# Editing a minibinder against a PRC-barrel protein

The target is a PRC-barrel domain-containing protein from a Halanaerobiaceae bacterium.

Target sequence: MLPDDLIGKEVVDLLGKKLGLVKKENIIIEAGSGRVESIIINNDNNKYIIPCNGIRHIGSIVVLIDNAVNFRV

Starting minibinder: PKRYSAEELLKLIEGEPEEDRKAFEKIVRIAAAEEPELVSQLTPEEFMELFKLFKGFDIDADNEAMINFFAGVFKNAARRKVEERKAAAAAQ

Backbone model:
């Protein structure tokens, strides 16, 4: 999974909770590979760190993740 | 409050391109078969929000595993919308 696969897409969890858009500056890159290690989403009073294995499906506009509570910091 | 059958709700997207609606129509029919009480509680506005969301996933209408998986996602998202609406109404 590469950063361009995610940038600008809306993140939604399995319960339909919208977390926000993926911003380039909030993508954590695995050193050496250039692959996505995780993404960070700040949403109201919550911060989420979603590892790439928490992503269930990538559409052209929306990204589906596991339940957001699993990633809340 | 007015209840809508799945077929009444699906009429709201009859004018949409077939490519945008064919997977979603299958998903809604599975959800309505499994949880008709839940689907009947959706308002037209909530249904259209779910349609617009599901368009963004680019779900392959011919992939049975994808359709079944996203039918589960649809039921969860529908339940969330109905529960949030009822909670907001109770707070007034």
């Amino acid at each position: 999974m590469l950063p361009d696969d995610l940038i600008g897409k809306e993140v939604v969890d399995l319960l339909g909770k919208k977390l926000g858009l993926v911003k380039k500056e909030n993508i954590i890159i695995e050193a050496g590979s250039g692959r996505v290690e995780s993404i960070i989403i700040n949403n109201d009073n919550n911060k989420y760190i979603i590892p790439c294995n928490g992503i269930r499906h990538i559409g052209s506009i929306v990204v589906l993740i596991d339940n957001a509570v699993n990633f809340r910091v | 409050p007015k209840r809508y059958s799945a077929e009444e709700l699906l009429k709201l997207i009859e004018g949409e391109p077939e490519e945008d609606r064919k997977a979603f129509e299958k998903i809604v029919r599975i959800a309505a078969a499994e949880e008709p009480e839940l689907v009947s509680q959706l308002t037209p506005e909530e249904f259209m929000e779910l349609f617009k969301l599901f368009k963004g996933f680019d779900i392959d209408a011919d992939n049975e595993a994808m359709i079944n998986f996203f039918a589960g996602v649809f039921k969860n998202a529908a339940r969330r919308k109905v529960e949030e609406r009822k909670a907001a109404a109770a707070a007034q």

Every structure here is a prediction, and every effect on binding comes from computing how good the interface looks, with nothing measured in the lab.

## Round 1: L53A

The starting design is the first parent sequence, meaning the best so far and the one each variant is compared with. Its L53, in helix 4, rests against the target's V12 and V62.

With alanine there, the design ranks far lower, and the prediction cannot place it reliably on the target. A methyl group is probably too short to cover the valines, leaving a gap where leucine provided hydrophobic contact.

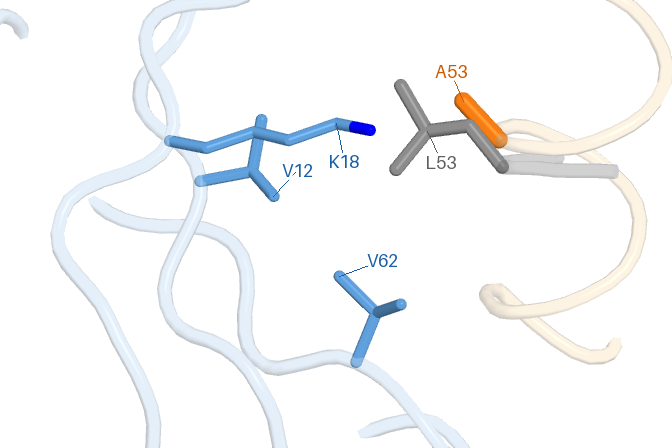
L53A near target V12, K18 and V62, with the old side chain in gray, the new one in orange and target residues in blue. The close-ups each come from a single predicted structure, whose polar contacts are dashed; some don't hold up in repeat predictions, and the text doesn't count them.

## Round 2: F57V/F69Y

The binder's F57, in helix 4, lies against target H57, V62 and L64, and its backbone hydrogen-bonds to H57. F69, in helix 5, touches target L14 and L64.

The modelled interface deteriorates sharply, leaving no dependable binding pose. Valine may be too small to replace the ring, or tyrosine's hydroxyl may sit badly among leucines. The paired edits leave both explanations open.

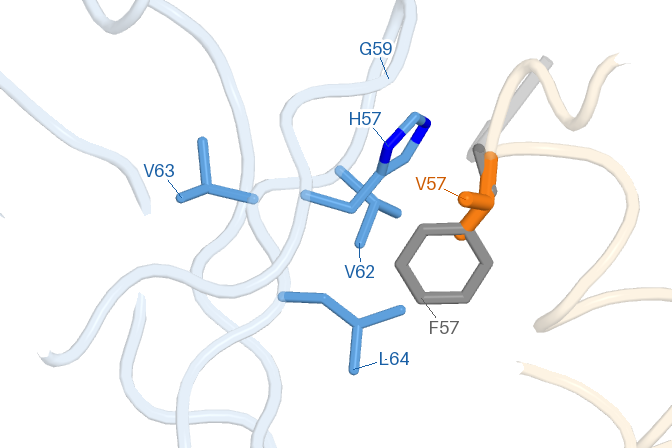
F57V beside target H57, V62 and L64.

## Round 3: F70Y/R80L

Both positions are in the binder's helix 5. F70 contacts target H57 and L64, while R80 lies along target G16 and K17, close to the lysine's positive charge.

This variant is expected to be a much weaker binder, and its placement is uncertain. Any relief from removing the charge repulsion seems outweighed, perhaps by burying a hydroxyl at 70 or by losing arginine's reach and polar tip.

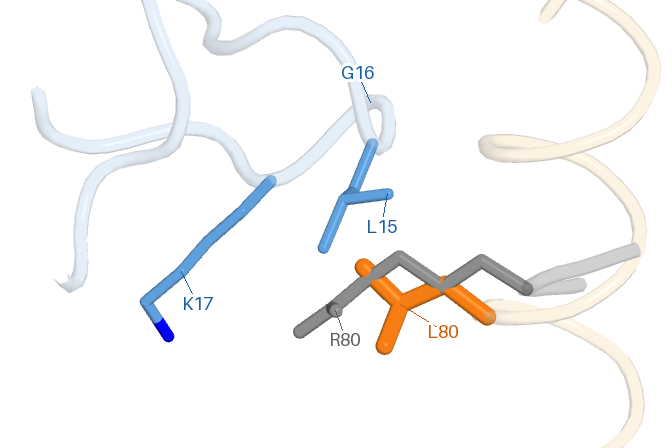
R80L next to target L15, G16 and K17.

## Round 4: F57N/N76V

The binder's F57, which covers target H57, V62 and L64, becomes a small polar residue. Its N76, in helix 5, touches target L15 and hydrogen-bonds to the backbone of L14.

The pair ranks far below the parent sequence, with no convincing docked arrangement. Asparagine is a poor match for a greasy surface, and valine's side chain cannot hydrogen-bond, so either edit could be responsible.

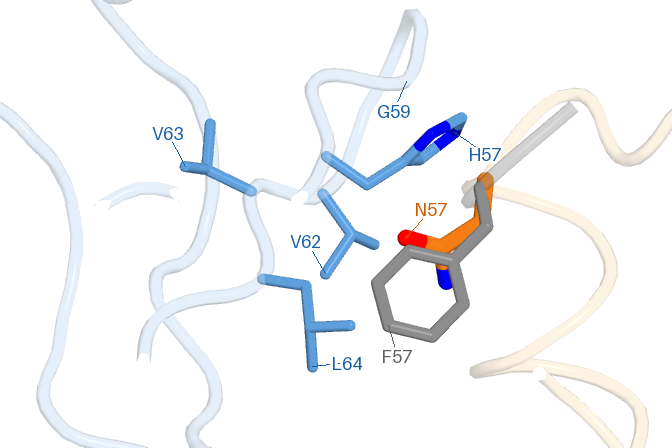
F57N, with the variant laid onto the earlier design's pose, near target H57, V62 and L64.

## Round 5: F57W/D58L/A77Y

Here the binder's F57 gets a larger ring. D58, in the following loop, sits against target S60 and hydrogen-bonds to it, including to its backbone. A77, in helix 5, only grazes target L15 and G16.

Again the modelled interface deteriorates badly and no trustworthy pose emerges. Tryptophan or tyrosine might crowd the target, and leucine gives up aspartate's polar contacts, but the effects cannot be separated.

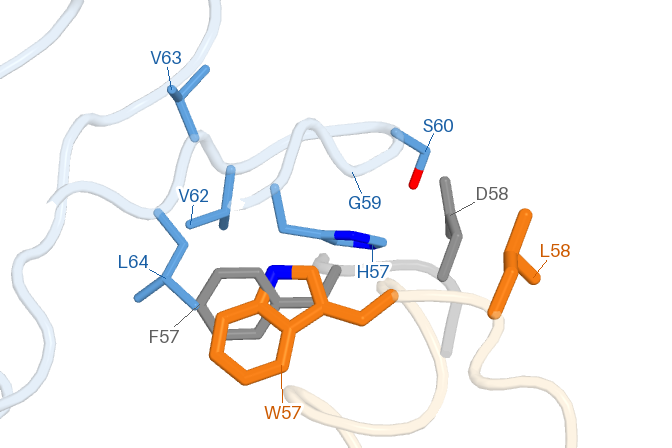
F57W/D58L alongside target H57, S60, V62 and L64.

## Round 6: D58V

This time the binder's D58, the hydrogen-bonding partner of target S60, changes alone.

The result is expected to be a far weaker binder, without a well-defined position on the target. Valine offers no side-chain oxygen to the serine's loop, which suggests that polar contact matters here. Its branched shape may also suit the binder's own loop poorly.

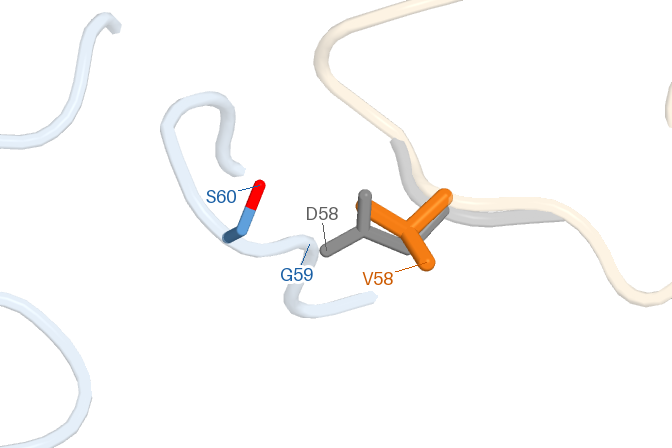
D58V by target G59 and S60.

## Round 7: T43S/A65E

The binder's T43 is in a loop and A65 is in helix 5. Neither makes lasting contact with the target.

The design ranks higher, and T43S/A65E joins the parent sequence. The new residues also stay clear of the target, so contacts do not explain the gain. A subtle effect on the binder's fold is possible, from either edit or both.

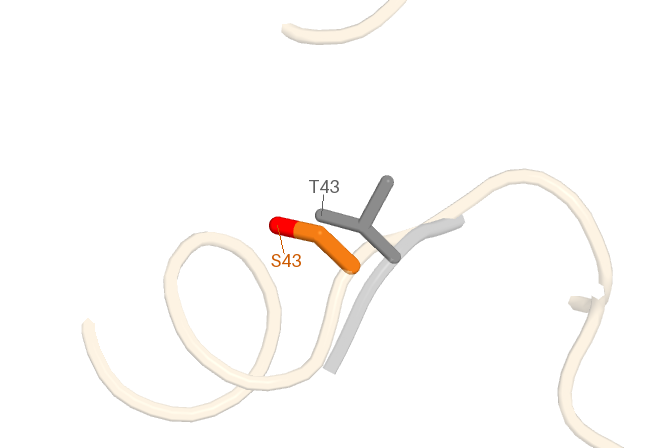
T43S, with no target residue close enough to draw.

## Round 8: P1M

P1 is the binder's first residue, in a loop that has no consistent contact with the target.

The ranking is essentially unchanged, so proline stays. Methionine does not engage the target either, as fits a chain end away from the interface.

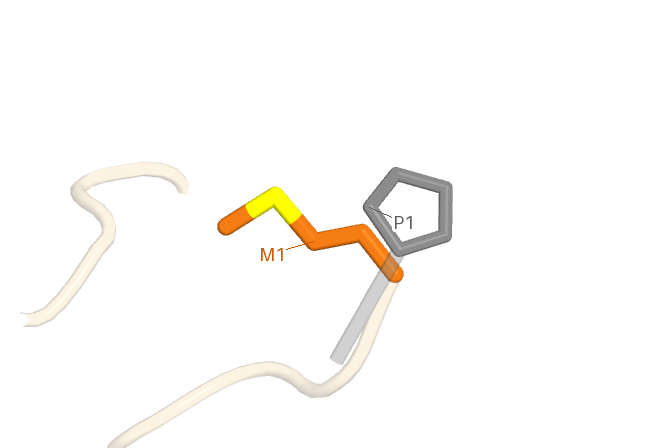
P1M, with no target residue within drawing range.

## Round 9: A91K

At the opposite end of the binder, A91 sits near the tip of helix 5, off the interface.

The modelled interface is about as good as before, and the edit is not kept. Lysine finds no partner on the target, so its charge probably just faces solvent.

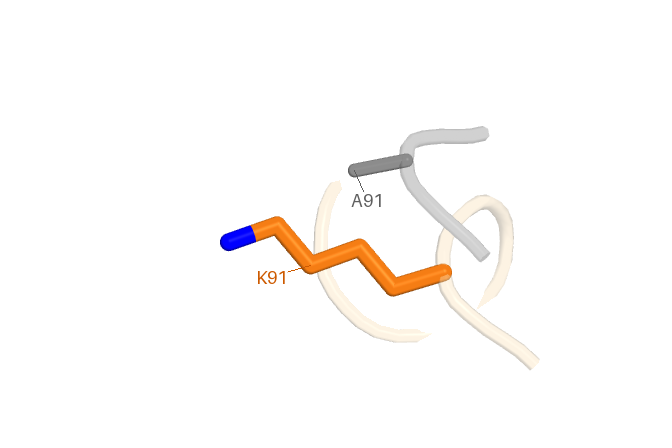
A91K, too far from the target for any of its residues to be drawn.

## Round 10: K81I

The binder's K81 follows R80 in helix 5 but has no persistent target contact of its own.

With isoleucine, the design is expected to be a much stronger binder, and K81I enters the parent sequence. I81 does not touch the target either, but nearby contacts shift. Binder R80 now hydrogen-bonds to the backbone of target L15 and G16 and no longer sits near K17's charge. Binder V73 moves from target L64 to L14, while binder N76 loses its hydrogen bond to L14.

The benefit therefore looks indirect, perhaps a resettling of helix 5 against the target's loop.

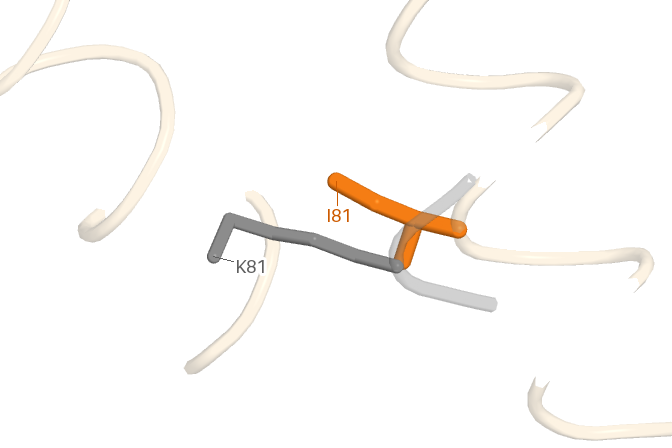
K81I, with no target residue near enough to appear.

## Round 11: F57V/D58Q

These neighboring binder residues do different jobs: F57 covers target H57, V62 and L64, and D58 hydrogen-bonds to target S60.

The variant ranks far lower and cannot be docked with confidence. Valine again removes the ring, while glutamine, though polar, is longer than aspartate and may not line up with S60. Neither edit is tested alone here.

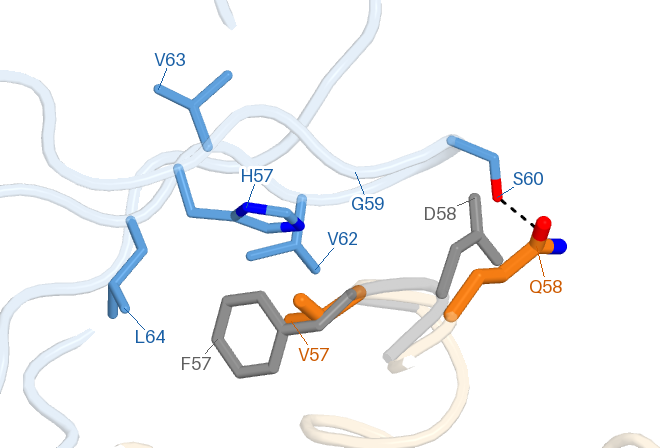
F57V/D58Q near target H57, S60, V62 and L64.

## Round 12: A91K

A91K returns, now in a parent sequence carrying K81I. The binder's A91 still makes no regular contact with the target.

Once more the design ranks about level, and alanine is retained. Lysine remains off the interface, so this position seems indifferent to the swap in both backgrounds.

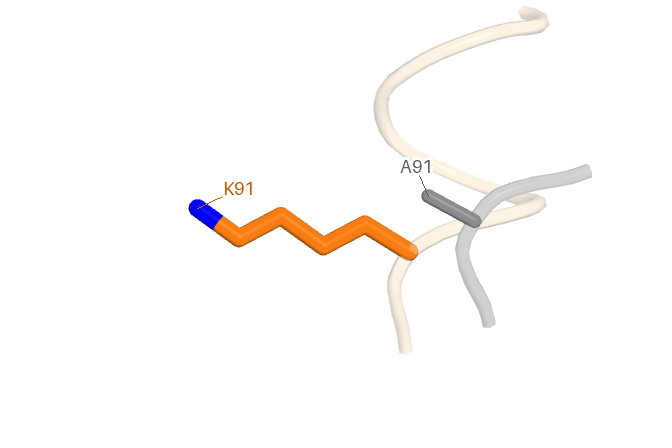
A91K in the K81I background, with no target residue close enough to show.

## Round 13: D58S

The binder's D58, which both touches and hydrogen-bonds to target S60, is shortened to another polar residue.

The modelled interface deteriorates, and D58 stays. Serine preserves hydrogen bonding to S60 and its backbone but loses the snug packing. The drop is milder than valine's in round 6, on an earlier parent sequence. Polarity seems to do part of the job, with aspartate's size or charge supplying the rest.

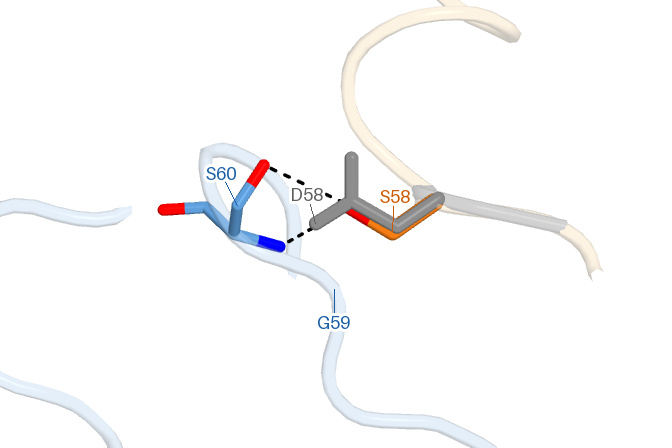
D58S beside target G59 and S60.

## Round 14: D58S/M66L/R80Y

Alongside the same edit to D58 come changes in the binder's helix 5. M66 just brushes target H57, and R80 touches target L15 and hydrogen-bonds to the backbone of L15 and G16.

The combination is expected to be a much weaker binder. S58 still hydrogen-bonds to target S60, though not to its backbone, and L66 makes no lasting contact. Y80 lies against target L15 and K17 without arginine's hydrogen bonds, and binder V73 shifts back from target L14 to L64.

Since D58S alone costs less, the other edits probably add to the damage. The lost arginine bonds are a plausible cause, though M66L may contribute.

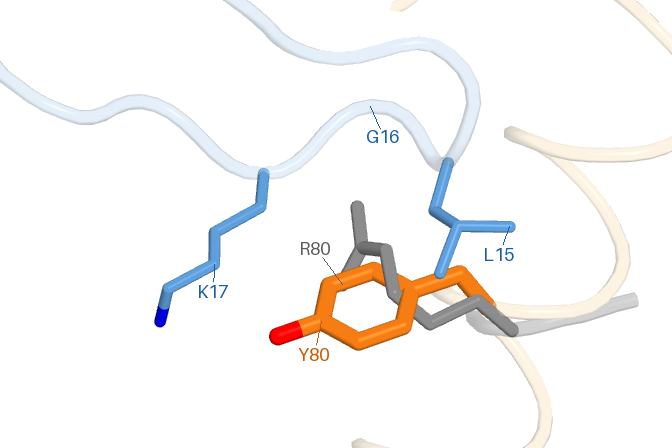
R80Y against target L15, G16 and K17.

## Round 15: F70I/V73A

Both edits shrink hydrophobic side chains in the binder's helix 5. F70 contacts target H57 and L64, and V73 contacts target L14.

This design ranks far lower, and its pose is unresolved. The smaller residues probably leave the helix underpacked against the target, although their separate shares are unknown.

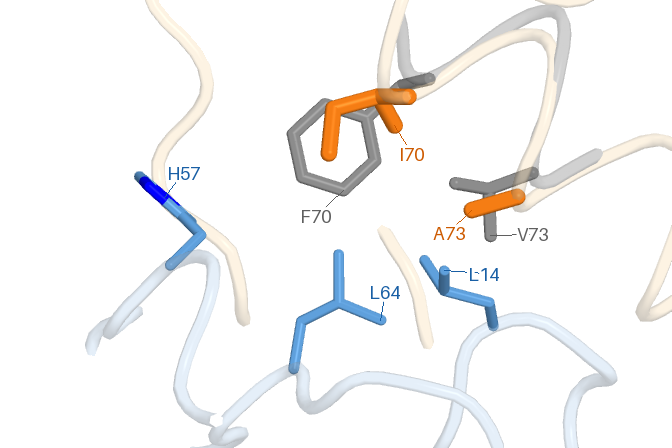
F70I/V73A near target L14, H57 and L64.

## Round 16: K52Y/F57Y/F69L

The binder's K52, in helix 4, has no regular target contact. F57 covers target H57, V62 and L64, and F69 at this stage touches target R56 and L64.

The modelled interface improves, and all three edits pass into the parent sequence. Y52 stays off the target, Y57 preserves phenylalanine's packing and backbone hydrogen bond, and L69 touches only target L64.

Elsewhere, binder M66 settles against target H57, V73 trades target L14 for L64, and N76 regains its bond to L14's backbone. Binder L53 loses contact with target V12, and R80 loses its bond to G16's backbone. Tyrosine appears to fit at 57, but no single edit can claim the gain.

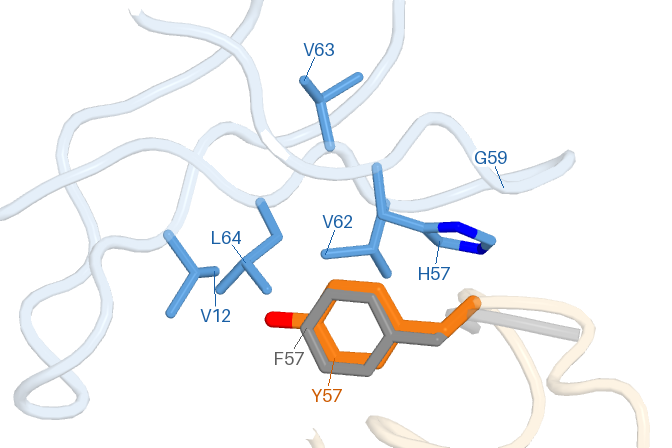
F57Y among target residues including H57, V62 and L64.

## Round 17: Y57L

The binder's Y57, lying across target H57, V62 and L64, is replaced by a hydrophobic residue without a ring.

The design ranks lower, so tyrosine remains. L57 keeps the backbone hydrogen bond and contacts with target H57 and V62, but no longer reaches L64. Binder L69 also loses L64, and R80 loses its packing against target G16. New contacts from binder D58 to target G59 and binder V73 to target L14 apparently do not compensate. A six-membered ring probably spans this patch better than leucine.

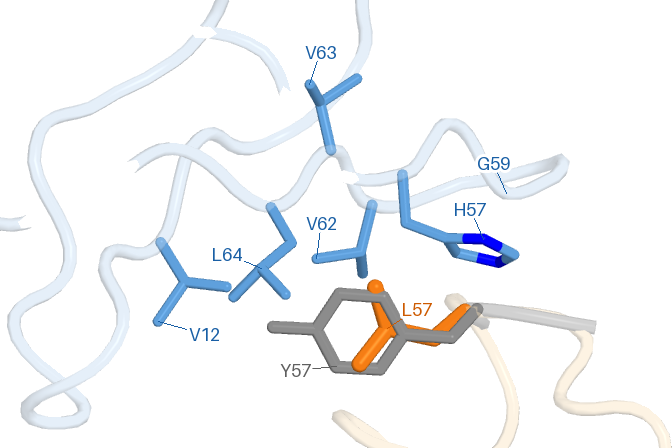
Y57L near target H57, V62 and L64.

## What the predictions favor

The best design comes from round 16 and carries T43S/K52Y/F57Y/A65E/F69L/K81I. It ranks far higher than the start, and its interface is predicted with confidence.

Final sequence: PKRYSAEELLKLIEGEPEEDRKAFEKIVRIAAAEEPELVSQLSPEEFMELFYLFKGYDIDADNEEMINLFAGVFKNAARRIVEERKAAAAAQ

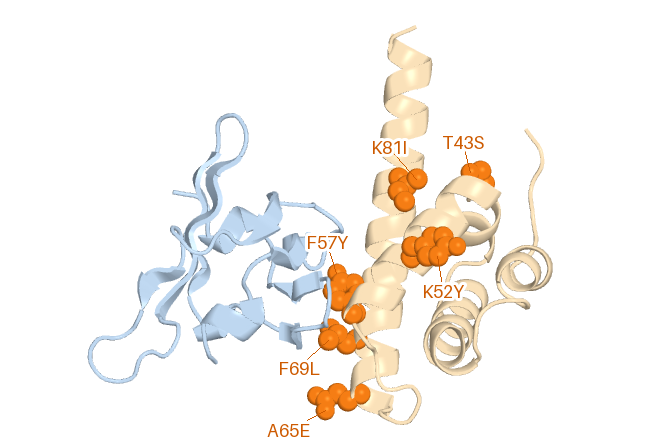
The final complex, with the target in pale blue, the binder in pale orange and side chains that differ from the start as orange spheres.

The predictions favor hydrophobic cover over the target's strand residues H57, V62 and L64. On the binder, that means leucine rather than alanine at 53 and phenylalanine or tyrosine at 57, supported by M66, L69, F70 and V73. Leucine at 57 is predicted to be weaker. Valine, asparagine and tryptophan there, like replacements for F70 and V73, appear only in combinations that rank far lower, so they warrant caution without being individually ruled out.

Around this patch, the models favor polar partners for the target's loops. Binder G56 makes backbone hydrogen bonds with target S60, I61 and V62, and aspartate is the best residue tried at binder position 58, opposite S60. Serine there gives up some predicted strength, and valine a great deal. Binder N76 bonds to target L14's backbone, and binder E49 forms a salt bridge with target K18, though E49 and G56 are untested. Binder R80 looks worth keeping despite its closeness to target K17, since both combinations that replace it rank far lower.

Away from the interface, the edits at the binder's ends make little difference, while K81I gives a large predicted gain without touching the target. Overall, the predictions favor preserving the hydrophobic cover and its polar edge while exploring the positions just beside them.